Interviewer: What surface does the binder cover on this target, an M48 family metallopeptidase from Actinomycetota?

Designer: Mainly one helix, charged at one end and hydrophobic further along, together with the loop that follows it. The binder is a 64-residue minibinder that lays two helices against this patch.

Interviewer: The target's sequence is: MPVDQRDRHVDNLVARVERQRSAEHIDLLDRAQTLSRRFDLPRPTSVQWSARQKLRWGSCTPSEGSIRISDRMASFPAWVIDYVLVHELAHLTEPNHSRRFHELVAAYPKAERAEGFLIAVSLGHAGDLADAPQQCVVDLQ

The starting binder is: MLEEMLDTLIDGIASKQAVIRELSKIDPSGKSPVIIKAKKTFKGLIILFNKIYKEVQRLKNEQQ

How much of this is experimental?

Designer: None, as every structure and binding effect here is computed rather than measured.

Interviewer: What does Q17L, in the binder's first helix, do?

Designer: It outperforms the starting design in silico and is carried forward. Glutamine rests against target I119; leucine keeps that contact and also reaches target E115. A nonpolar side chain probably makes a better partner for the isoleucine and the carbon stem of the glutamate.

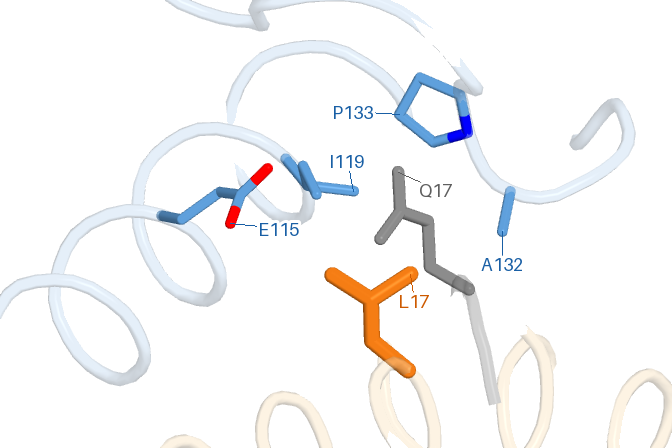
Q17L near target E115, I119, A132 and P133, with the old side chain gray, the new one orange and target residues blue. Only one of the repeated predictions is pictured each time, with dashes for its possible hydrogen bonds; the discussion ignores those that don't recur across predictions.

Interviewer: And F49L, in the second helix?

Designer: Predicted binding is far weaker than for the best design so far. F49 lies against target F117 and A120, whereas the leucine variant cannot be placed reliably on the target. The broad aromatic ring may supply packing that leucine cannot match.

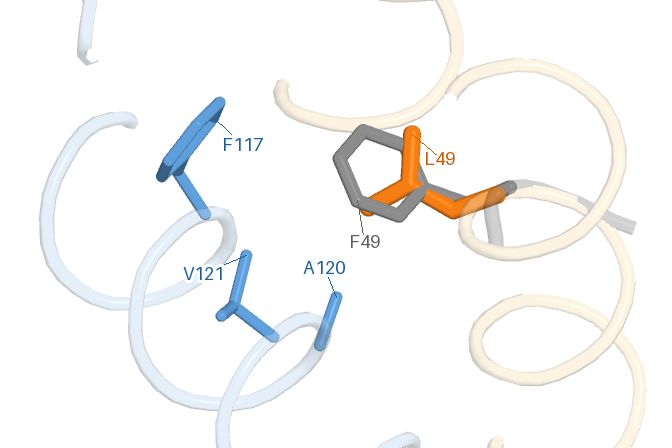
F49L, laid onto the earlier design's pose, with target F117, A120 and V121.

Interviewer: R21K swaps one positive residue for another in the first helix. How does it fare?

Designer: It is predicted to be neutral, so arginine stays. Lysine keeps the salt bridge to target E115 but loses a hydrogen bond to the backbone of target P133, while binder K43 and I47 lose contact with target L129. These losses seem to cost little here.

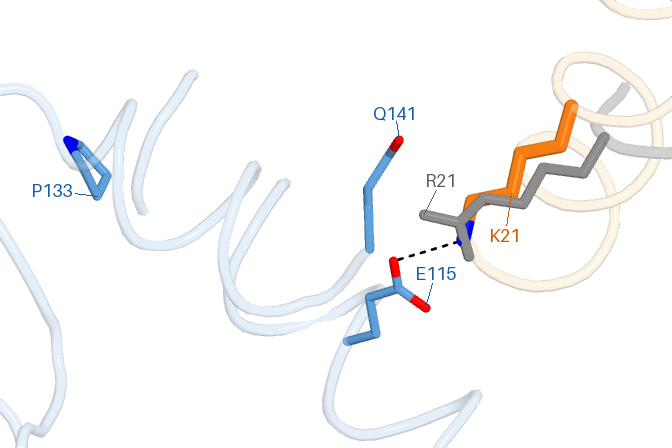
R21K with target E115, P133 and Q141.

Interviewer: What about F42W, in the second helix?

Designer: That variant scores below the best design so far. Tryptophan retains phenylalanine's contacts with target I119 and A132 and adds P133, so the contacts alone don't explain the drop. The larger ring may fit less comfortably.

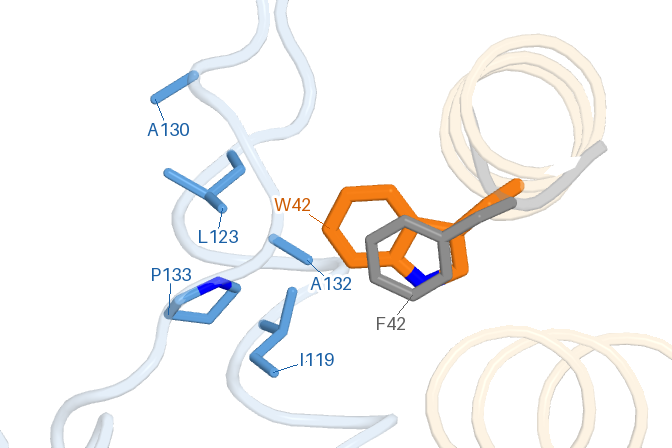
F42W among target I119, L123, A130, A132 and P133.

Interviewer: How does A14F, in the first helix, turn out?

Designer: It is predicted to be strongly deleterious. Alanine only grazes target E112 and R113, while phenylalanine presses against E112, and binder F42 gains contact with target L123. A bulky hydrophobic ring is probably a poor match for this charged end of the target helix.

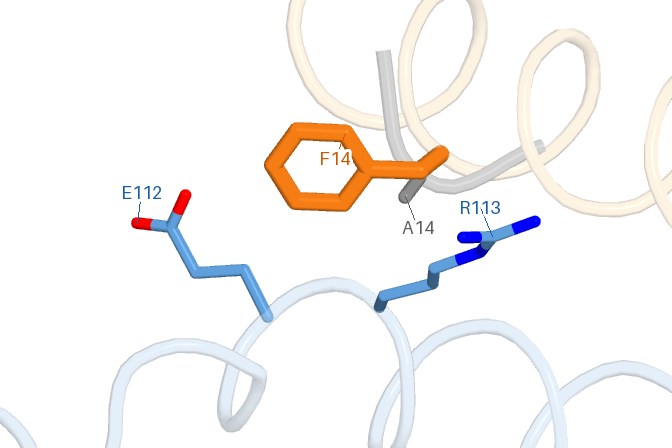
A14F beside target E112 and R113.

Interviewer: And Y53L, further along the second helix?

Designer: It underperforms the best design so far in silico. Tyrosine sits against target F117, but leucine loses that contact and merely brushes target V121. The shorter side chain apparently lacks the reach to replace the ring.

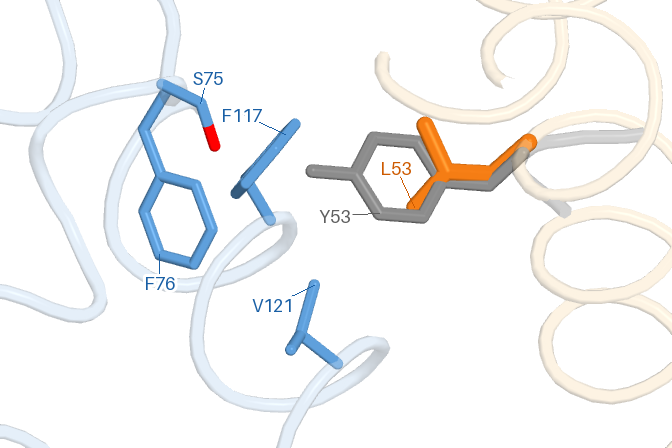
Y53L with target S75, F76, F117 and V121.

Interviewer: What happens with D11W, in the first helix?

Designer: The variant is expected to be a weaker binder. Aspartate forms a salt bridge with target R113, which tryptophan hardly contacts. Binder F42 picks up target L123, but that seems not to make up for the lost charge pair.

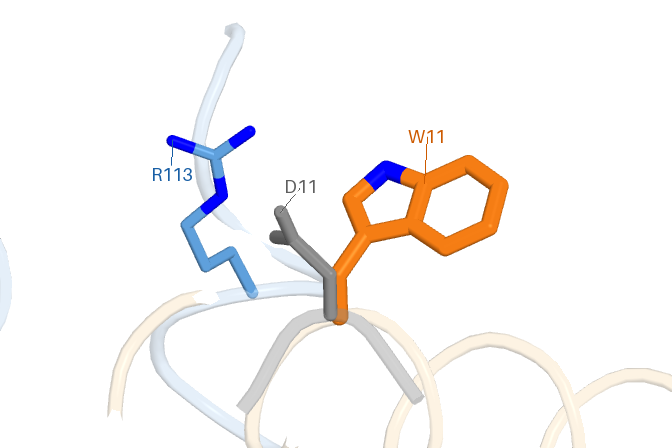
D11W next to target R113.

Interviewer: Back in the second helix, what does Y53S do?

Designer: It scores far below the best design so far. Where tyrosine meets target F117, serine offers only a small polar group, and the prediction finds no dependable binding arrangement. Together with Y53L, this suggests that the position needs a large, probably aromatic surface.

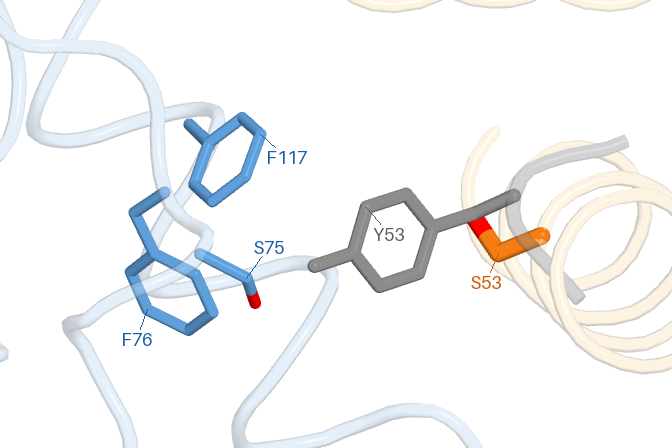
Y53S with target S75, F76 and F117.

Interviewer: How about I10F, in the first helix?

Designer: Predicted binding is much weaker. Isoleucine nestles against target W79, R113 and F117, and with phenylalanine the binder's placement becomes too uncertain to read contacts from. One plausible reason is that the ring has too little room.

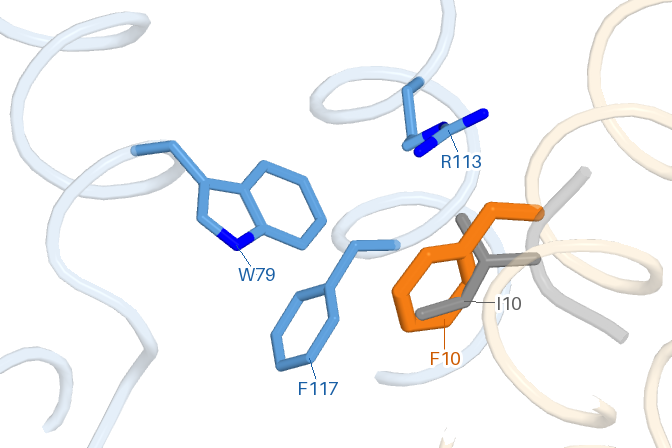
I10F with target W79, R113 and F117.

Interviewer: And its neighbor, with D11Y?

Designer: That mutation is predicted to be deleterious. The salt bridge to target R113 disappears and tyrosine finds no lasting partner, while contact with target G116 passes from binder I13 to I10. Both aromatic replacements give up the negative charge, which is the likely common cause.

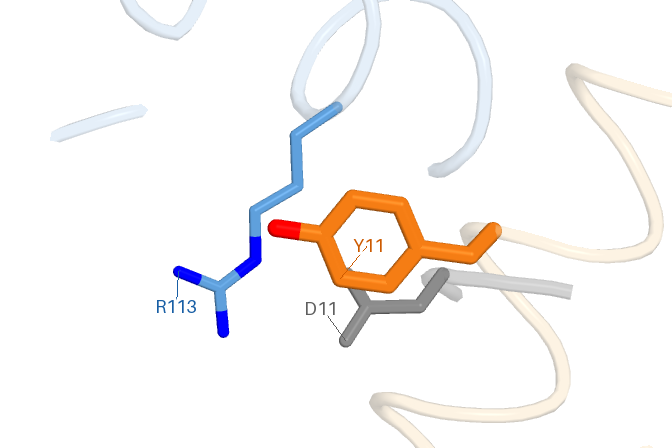
D11Y alongside target R113.

Interviewer: I47D puts a charge in the second helix. What is the result?

Designer: It underperforms in silico. Isoleucine leans on L129 in the target's loop, whereas aspartate makes no persistent contact with the target. A carboxylate presumably has little to offer that leucine.

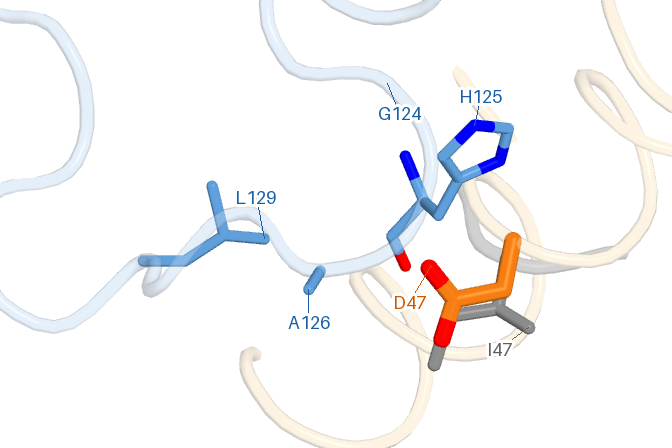
I47D near target G124, H125, A126 and L129.

Interviewer: What about K43P, one turn earlier?

Designer: This variant is expected to be a far weaker binder. Proline touches target L129, as lysine does; binder I47 loses L129, and binder L17, I20 and F42 all gain target P133. Those shifts don't readily explain so large a drop. Proline lacks the backbone hydrogen that a helix uses for bonding, so it may distort the second helix.

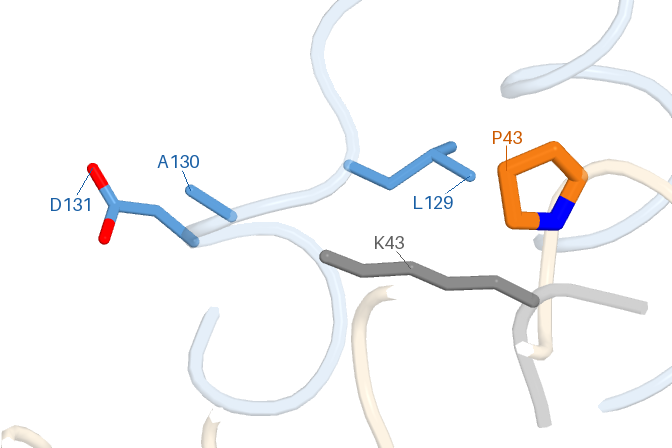
K43P with target L129, A130 and D131.

Interviewer: F42Y adds a hydroxyl to the residue next door. How does that compare?

Designer: It scores below the best design so far. Both rings meet target I119 and A132, so the contacts offer no explanation. Tyrosine and tryptophan each add size and a polar group, and this nonpolar spot may prefer plain phenylalanine.

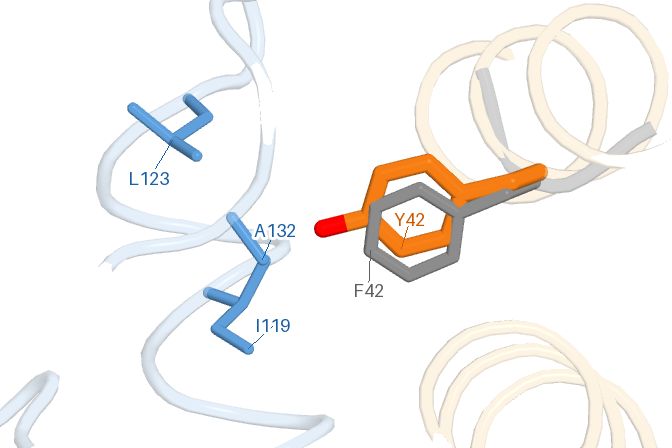
F42Y beside target I119, L123 and A132.

Interviewer: What does I10A do in the first helix?

Designer: It outperforms the best design so far by a wide margin in silico, and is kept alongside Q17L. Alanine gives up target W79, keeps R113 and F117, and gains G116. Binder D7 and D11 now lie against target R113, and binder I13 reaches target I119. A small side chain probably lets the helix settle closer, which also fits the result for the bulkier I10F.

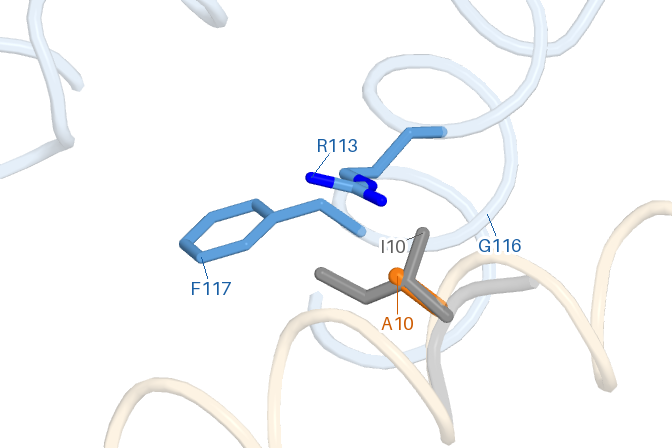
I10A, with the old binder laid onto the new pose, near target R113, G116 and F117.

Interviewer: On that background, what does the charge reversal R21E do?

Designer: Predicted binding is essentially unchanged, and arginine is retained. In this design it hydrogen-bonds to the backbone of target P133 and Q135, while glutamate holds no stable contact. As with R21K, the bonds from this position appear to contribute little.

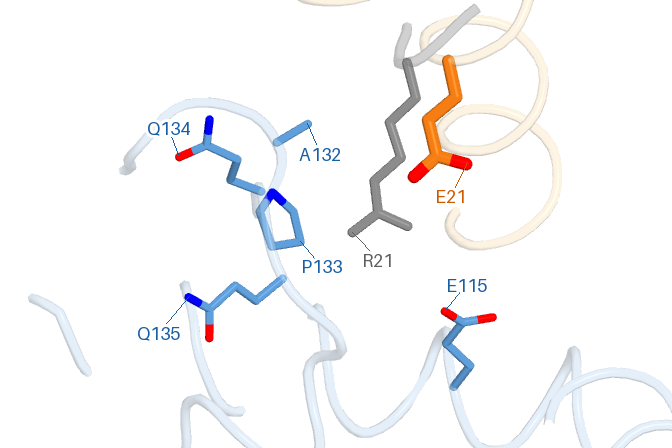
R21E with target E115, A132, P133, Q134 and Q135.

Interviewer: And Q57M, toward the end of the second helix?

Designer: It scores level with the best design so far and is not adopted. Glutamine and methionine both just skim target S75, so the position is probably too peripheral for this swap to matter.

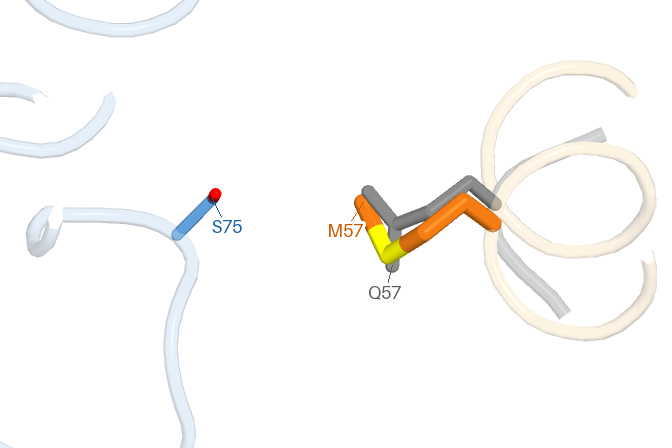
Q57M near target S75.

Interviewer: Which design comes out best overall?

Designer: The one carrying I10A and Q17L. It is expected to be a far stronger binder than the starting design, and its interface is predicted with confidence. Its sequence is: MLEEMLDTLADGIASKLAVIRELSKIDPSGKSPVIIKAKKTFKGLIILFNKIYKEVQRLKNEQQ

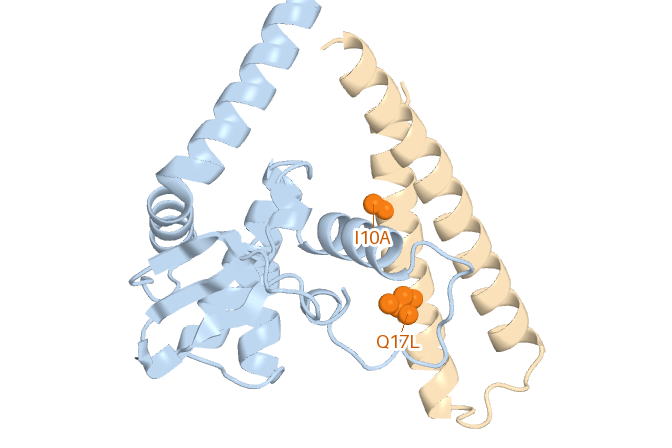
The whole final complex, with the target pale blue, the binder pale orange and the side chains changed by I10A and Q17L as orange spheres.

Interviewer: So what does this target want from a binder?

Designer: Along the binder's first helix, the predictions favor a close fit: a small residue at position 10 against target R113, G116 and F117, with alanine rather than a bulky ring at 14. They favor aspartate at 11, which joins binder D7 in pairing with target R113, and a nonpolar leucine at 17, which joins binder I13 on target I119.

On the second helix, they favor hydrophobic coverage: phenylalanine at 42 for target I119 and L123, and aromatic rings at 49 and 53 around target F117. Isoleucine is preferred to aspartate at 47, although its loop contact is absent from the final model. Binder I46 meets target A120 and L123, and binder N50 hydrogen-bonds to the backbone of A120, but no variant tests either.

Positions 21 and 57 tolerate the mutations tried. The predictions argue against large rings at 10 and 14, losing the charge at 11, enlarging the ring at 42, removing the rings at 49 and 53, and placing proline within the second helix.